# Design review: a minibinder for a Bacillaceae LRAT domain-containing protein

The site on this LRAT domain-containing protein from Bacillaceae posed a problem of shape and solvation. It consisted mostly of loops, with aromatic and aliphatic side chains lying among polar ones and exposed backbone groups. A binder had to cover that uneven surface while making up for the water it displaced.

Target sequence: MSHSTTNSIKTYPQTNELITPGDILYSSKGWSTFLVGHVGIVGPDLSIHHSHPSGGYSDSLPGYLSRHKFGGDIIVFRPKIGASQAAEWAVKNIGAVNKYIFHLHLDNIALNYCSKFIWQAFWFSQSVDITSRNLSHRSKNWVYPMNIKSSWNLEVVTTINL

Starting design, a 72-residue minibinder with three helices: GRKKMDMKAFFDALGKGTQAISDAKSDEEYERAAEEAFEDLMEEMGYEDMSDEDIEFYRKDFREFVDELRQQ

In silico complex, binder last:
């Protein structure tokens, strides 16, 4: 019998790393997001909250992985500060995401995209700009997925190979 | 070497394109918005040195992306 992950997953597939609120799941591809890549955040109930072209989702980890269309790796990052607060914000606000649109106003939750939503989780929960670009809710600017990947606040925990 | 992608210009094009797709009221307007967005994005990607196979891959990937946007 090959190794398998249970439906009540407490660890990332084929690892001993616990799934932890505030973890950030990053892929440079593997999603239908046209080279933008994708990011999601683990909530308090261990579901993954993300703004995706087809909707604002709260997926189980298996559900999140099943949307990973083009293969490749998912890198799991863990915040050095604010993980729980960002996770709490994300679960409370994912339902306010209305449309996937690259919209410059960083305070607008309804018009969102994957990396902006993650930035908002840290900004609105504790006024932390995880990009180090001097961004605030009053900024009219882009949050790039690469800004998340290279954030000062994030450390690699594991990689999920699909 | 080839022009490297300018992330700000690329995201500006995404913003323009996704807004135009959101504003489209007919299939004809949608198709025009999608084609213009693809052309703008490919220009920012520096398509001049891409193979035909790469261009076709990006076209299909982009179409799936904007079709998902339309259904939201």
């Amino acid at each position: 019998m090959s190794h398998s992950t249970t439906n009540s997953i407490k660890t990332y597939p084929q690892t001993n790393e616990l799934i932890t609120p505030g973890d950030i799941l990053y892929s440079s591809k593997g999603w239908s997001t046209f080279l933008v890549g994708h990011v999601g955040i683990v909530g308090p109930d261990l579901s993954i909250h993300h703004s995706h072209p087809s909707g604002g989702y709260s997926d189980s980890l298996p559900g999140y992985l099943s949307r990973h269309k083009f293969g490749g790796d998912i890198i799991v990052f863990r915040p050095k500060i604010g993980a729980s607060q960002a996770a709490e914000w994300a679960v409370k606000n994912i339902g306010a995401v209305n449309k996937y649109i690259f919209h410059l106003h960083l305070d607008n939750i309804a018009l969102n995209y994957c990396s902006k939503f993650i930035w908002q989780a840290f900004w609105f929960s504790q006024s932390v700009d995880i990009t180090s670009r001097n961004l605030s809710h009053r900024s009219k600017n882009w949050v790039y997925p690469m800004n998340i990947k290279s954030s000062w606040n994030l450390e690699v925990v594991t990689t999920i190979n699909l | 070497g080839r022009k490297k992608m300018d992330m700000k210009a690329f995201f500006d094009a995404l913003g323009k394109g996704t807004q135009a797709i959101s504003d489209a009221k007919s299939d004809e307007e949608y198709e025009r918005a999608a084609e213009e967005a693809f052309e703008d994005l490919m220009e920012e990607m520096g398509y001049e040195d891409m193979s035909d196979e790469d261009i076709e891959f990006y076209r299909k990937d982009f179409r799936e992306f904007v079709d998902e946007l339309r259904q939201q």

All structures and outcomes here were computed, and none was measured. Each mutant was made from the working design, the best one so far, and compared with it. Swap positions always refer to the binder.

1. The swap was L to E at position 41, in helix 2, where leucine had rested against the target's F34. Taken on its own, it appeared to disfavor predicted binding heavily. The mutant could not be placed reliably on the target, probably because a carboxylate is costly to bury beside a phenyl ring. L41 stayed.

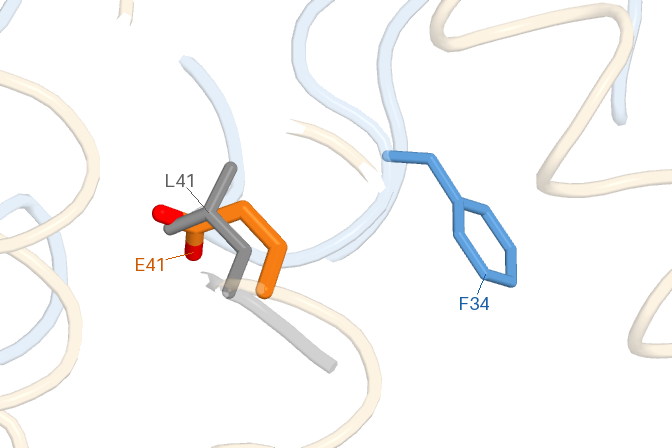
L to E at position 41 beside the target's F34, with the old side chain gray, the new one orange and target residues blue. Here and below, any dashes link polar atoms that lie close in one sampled model; only those that persist from model to model count as bonds in the text.

2. This mutant changed F to Y at position 11, in helix 1, where the ring had nestled among the target's V36, F102, W142 and Y144. The predicted outcome was a gain, and it became the working design. Tyrosine kept the same partners, so the contacts did not explain what its hydroxyl added.

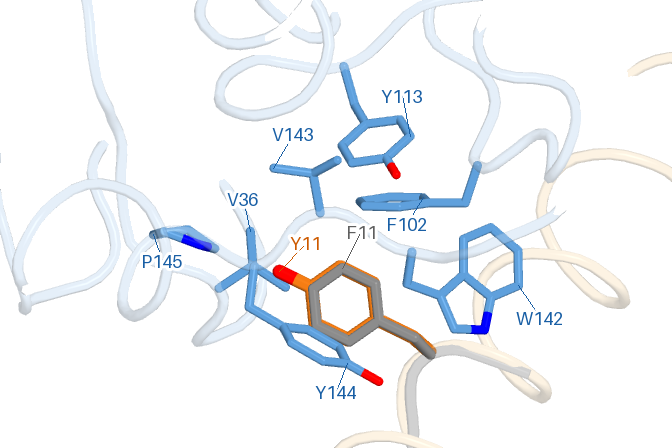
F to Y at position 11 among the target's V36, F102, W142 and Y144.

3. The swaps were Y to E at position 11, L to I at 41 and M to V at 45. Y11 had filled the target's aromatic cluster, while the helix 2 pair had covered its F34, with M45 also reaching its L35. The mutant was predicted to bind far less avidly and was dropped. No dependable complex emerged. Charge in the cluster and β-branched residues in a helix were both plausible, but inseparable, causes.

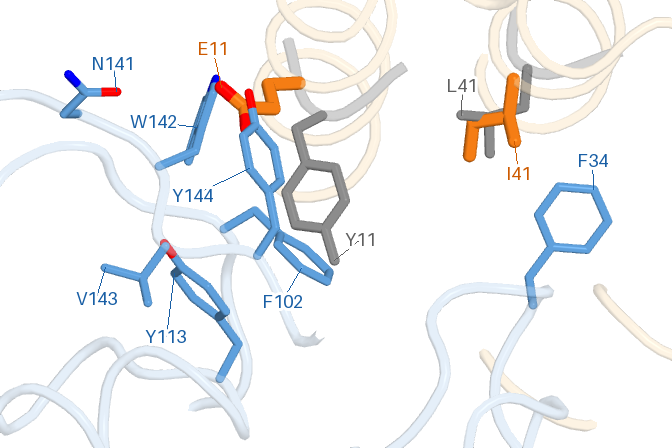
Y to E at position 11 and L to I at 41, overlaid on the earlier pose near the target's F34, F102, W142 and Y144.

4. The swap was E to A at position 64, in helix 3, where glutamate had formed a salt bridge with the target's K69. Predicted binding deteriorated, and E64 was retained. Alanine lay against the target's W31 and S32, while the binder's Y11 lost the target's V36 and the binder's F57 lost the target's F70. Removing the charge pair may have let the binder shift.

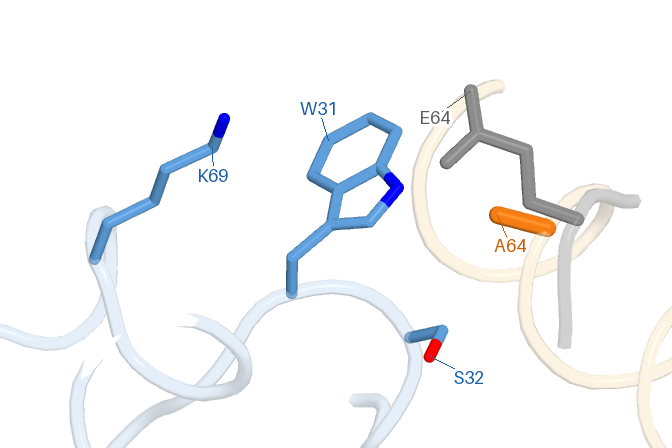
E to A at position 64 with the target's W31, S32 and K69.

5. This mutant combined F to M at position 10, Y to I at 11 and M to F at 42. F10 had touched the target's F34, Y11 had occupied the aromatic cluster, and M42 had no lasting target contact. With these swaps, the binder was expected to bind much less strongly, so none was kept. Its placement was uncertain. All the new residues were nonpolar, suggesting that shape mattered as well as hydrophobicity.

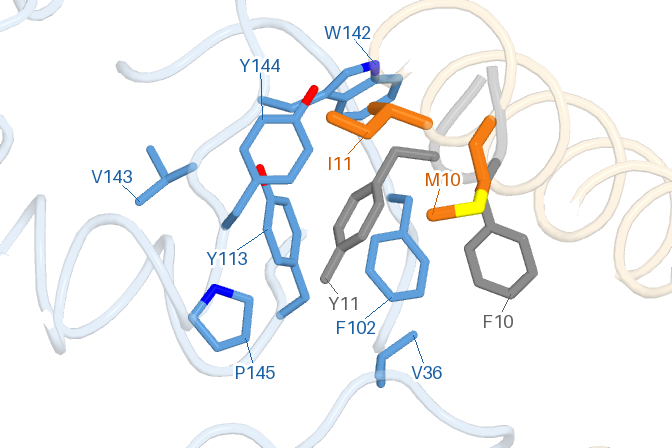
Y to I at position 11 and F to M at 10, overlaid on the earlier pose near the target's V36, F102, W142 and Y144.

6. The only swap was Y to E at position 11, replacing the ring that met the target's V36, F102, W142 and Y144. By itself, it appeared to weaken predicted binding severely, and Y11 stayed. The model found no trustworthy arrangement. Glutamate likely forfeited the ring contacts while putting charge in a nonpolar hollow, which could alone account for mutant 3.

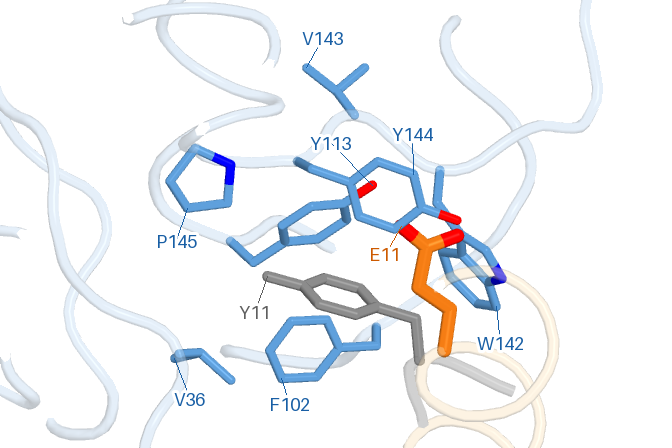
Y to E at position 11, overlaid on the earlier pose among the target's V36, F102, W142 and Y144.

7. The swaps were L to F at position 14, Y to I at 58 and F to W at 65. L14 had met the target's F102, Y58 its F34 and L35, and F65 its T33, P53 and Y100. The computed outcome was a large loss, leaving the working design unchanged. The binding geometry was unresolved. Larger rings may have crowded the interface, or isoleucine left a gap.

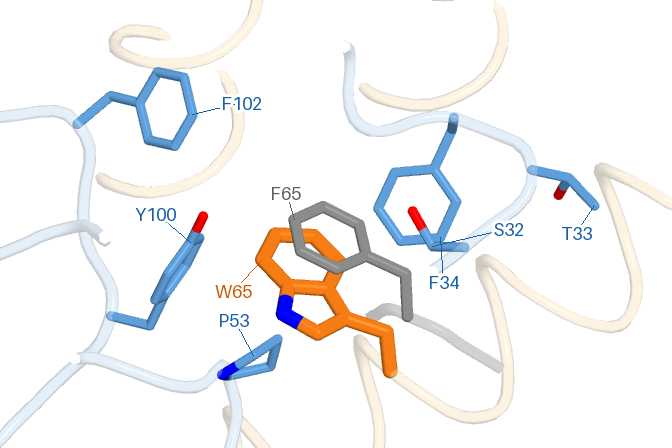
F to W at position 65 near the target's T33, F34, P53 and Y100.

8. This mutant carried F to M at position 10, S to F at 22 and L to I at 41. F10 and L41 had both leaned on the target's F34, and S22 had hydrogen-bonded to its K99. It was predicted to bind far less avidly and was set aside. No convincing complex formed, perhaps because it reshaped the cover over F34 and removed a polar contact together.

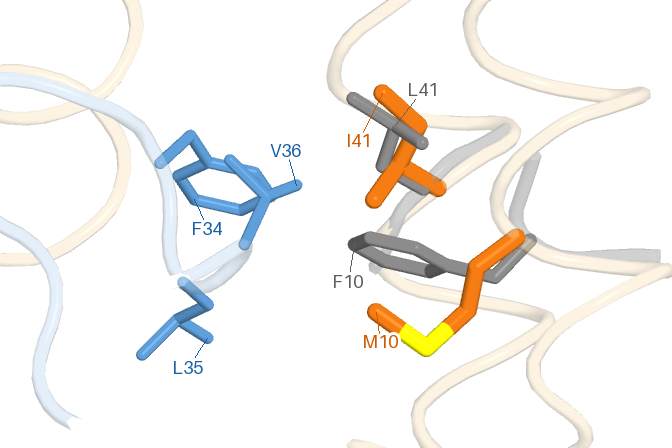
F to M at position 10 and L to I at 41, overlaid on the earlier pose near the target's F34, L35 and V36.

9. The swaps were L to D at position 41, F to V at 62 and L to M at 69. L41 and F62 had flanked the target's F34, and L69 had lain against its P53 and Y100. Modelled binding deteriorated sharply, and the mutant was discarded. It had no reliable placement. An acid at 41 echoed mutant 1, although the other swaps could have contributed.

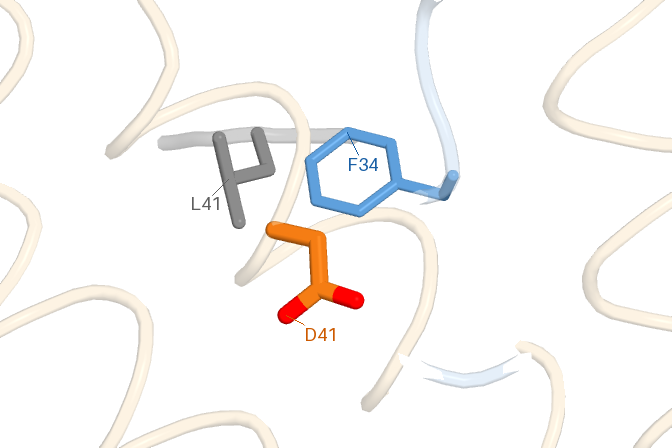
L to D at position 41 beside the target's F34.

10. This mutant combined Y to F at position 11, F to K at 57 and D to E at 61. Y11 had sat in the aromatic cluster, while in helix 3 F57 had touched the target's F70 and D61 had paired with its K69. So altered, the binder was predicted to bind more strongly and became the working design. F11 kept the cluster contacts, K57 grazed the target's W31, and E61 rested on it. The helix 3 swaps may have suited this edge better, but neither was tested alone.

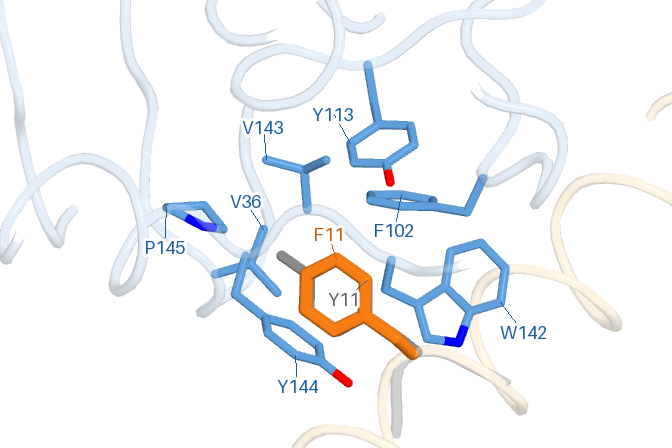
Y to F at position 11 among the target's V36, F102, W142 and Y144.

11. The swaps were D to S at position 12, E to L at 61 and L to Q at 69. D12 had hydrogen-bonded to the target's W142, E61 had met its W31, and L69 its P53 and Y100. Taken together, they appeared to disfavor predicted binding greatly and were not kept. The complex was poorly defined, possibly reflecting a lost hydrogen bond or a polar amide on a nonpolar patch.

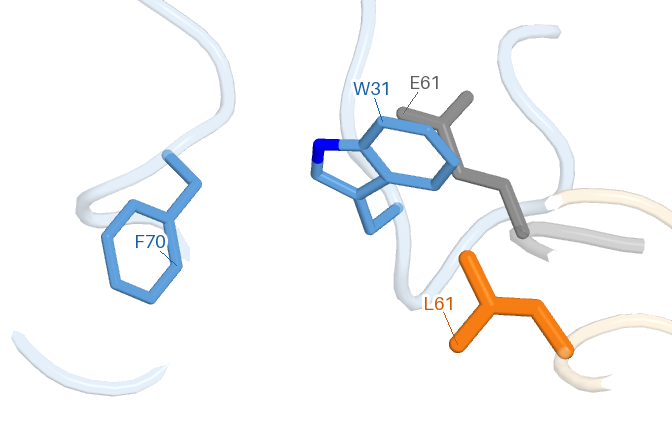
E to L at position 61 near the target's W31 and F70.

12. This mutant changed G to F at position 15, F to Y at 62 and L to R at 69. G15 had skimmed the target's F102 and W142, F62 had contacted its F34, and L69 its P53 and Y100. The predicted outcome was a heavy loss, so the working design stood. No binding mode was credible. Each swap added bulk, and arginine added charge, which a close fit might not accommodate.

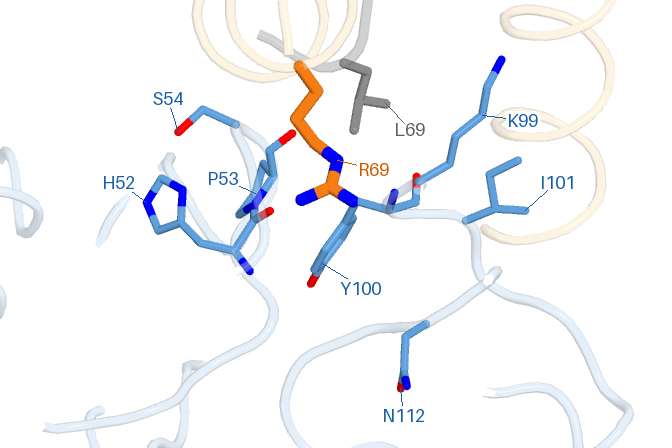
L to R at position 69, overlaid on the earlier pose near the target's P53, K99 and Y100.

13. The swaps were T to V at position 18, E to S at 61 and F to W at 62. T18 had touched the target's I101 and F102 and hydrogen-bonded to the latter's backbone. E61 had met the target's W31, and F62 its F34. The mutant was expected to bind far less avidly and was dropped. Its position remained uncertain. Valine lacks threonine's hydroxyl and tryptophan may have crowded F34, but neither effect was isolated.

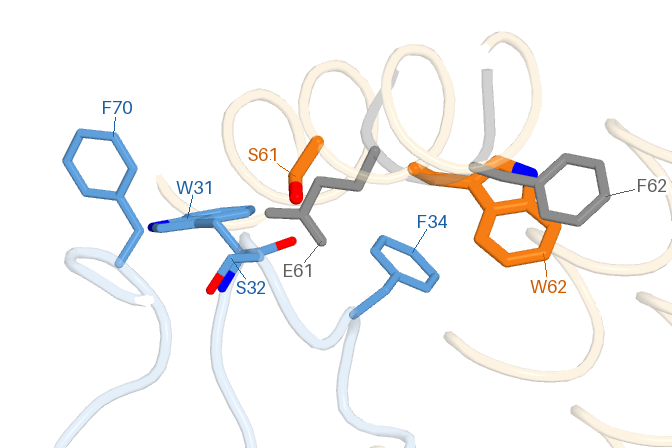
E to S at position 61 and F to W at 62 near the target's W31, F34 and F70.

14. The swap was again F to Y at position 11, where phenylalanine had contacted the target's V36, F102, W142 and Y144. Predicted binding held roughly steady, and F11 remained. The partners were unchanged, suggesting that the ring did most of the work and that the benefit in mutant 2 depended on context.

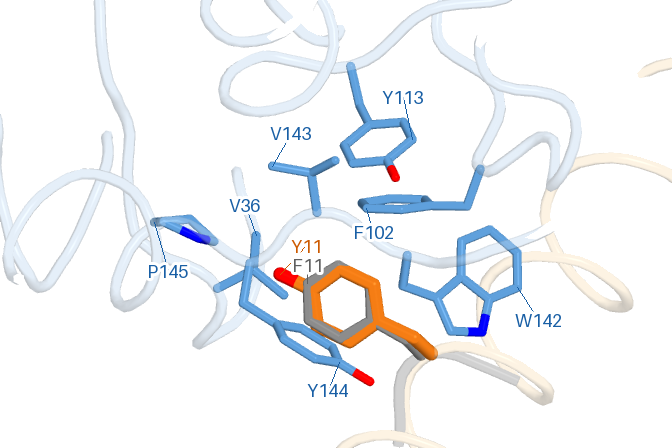
F to Y at position 11 with the target's V36, F102, W142 and Y144.

15. This mutant revisited E to A at position 64, where glutamate now had no persistent target contact. Bearing this swap, the binder was predicted to bind about as strongly, and the working design stood. Alanine made no lasting contact either. Unlike in mutant 4, there was no salt bridge to lose, which likely explained the difference.

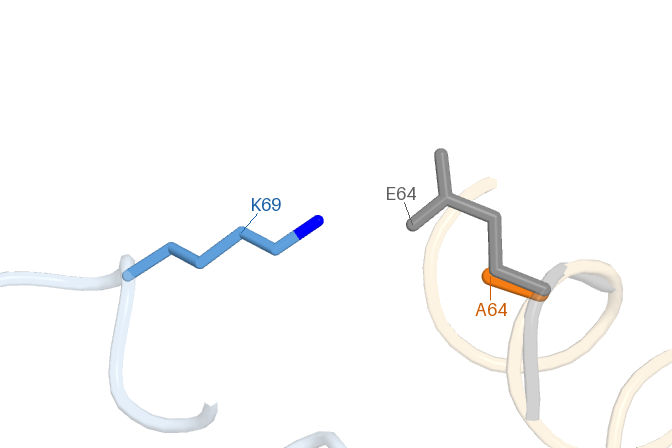
E to A at position 64 with the target's K69.

16. The swaps were F to Y at position 11, I to M at 21 and E to A at 64. F11 had occupied the aromatic cluster, while I21, in helix 1, and E64 had no regular target partners. Together they appeared to favor predicted binding, and all were carried forward. Y11 kept its contacts, M21 made no steady ones, and A64 brushed the target's S32 and F70. The binder's F65 and E68 both gained the target's S32, and E68 also reached its H52. Since the other swaps had been neutral singly, M21 or the combination may have resettled helix 3.

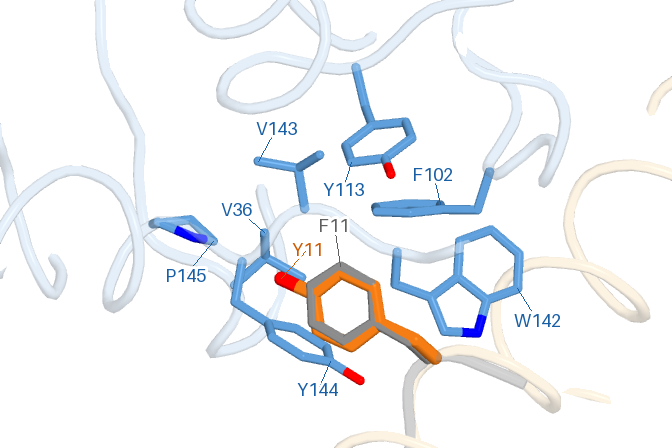
F to Y at position 11 amid the target's V36, F102, W142 and Y144.

Mutant 16 was the best design overall, with a confidently modelled interface and predicted binding far better than the start. It differed from the start at Y11, M21, K57, E61 and A64.

Final design: GRKKMDMKAFYDALGKGTQAMSDAKSDEEYERAAEEAFEDLMEEMGYEDMSDEDIEKYRKEFRAFVDELRQQ

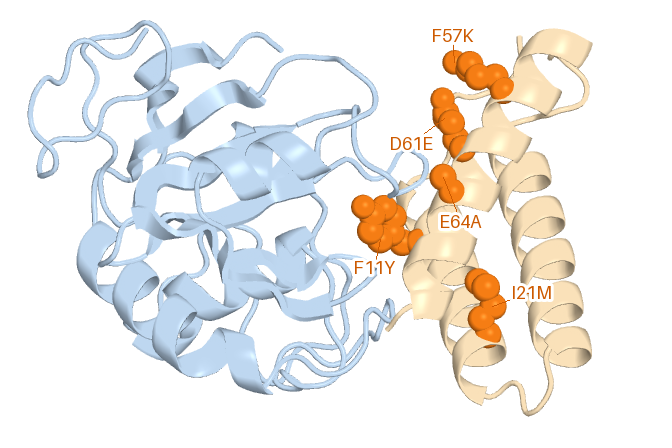
The final complex, with the target pale blue, the binder pale orange and side chains that differ from the start as orange spheres.

For this target, the predictions favored an aromatic ring, F or Y, at binder position 11, set among the target's V36, F102, W142 and Y144. They also favored a largely nonpolar cover over the target's F34, made by the binder's F10, L41, M45, Y58 and F62, with the binder's F65 and L69 against the target's P53 and Y100. The final model's hydrogen bonds joined binder D12 to target W142 and binder E68 to target S54, while the binder's K8, T18 and Q72 engaged the target backbone.

The clearest thing to avoid was an acid at position 11 or 41, where glutamate alone caused a large predicted loss. Mutants that resized several nonpolar contact residues also fared badly, though the blame could not be divided. Positions 57, 61 and 64 had more freedom, but the predictions favored keeping E64 while it held a salt bridge.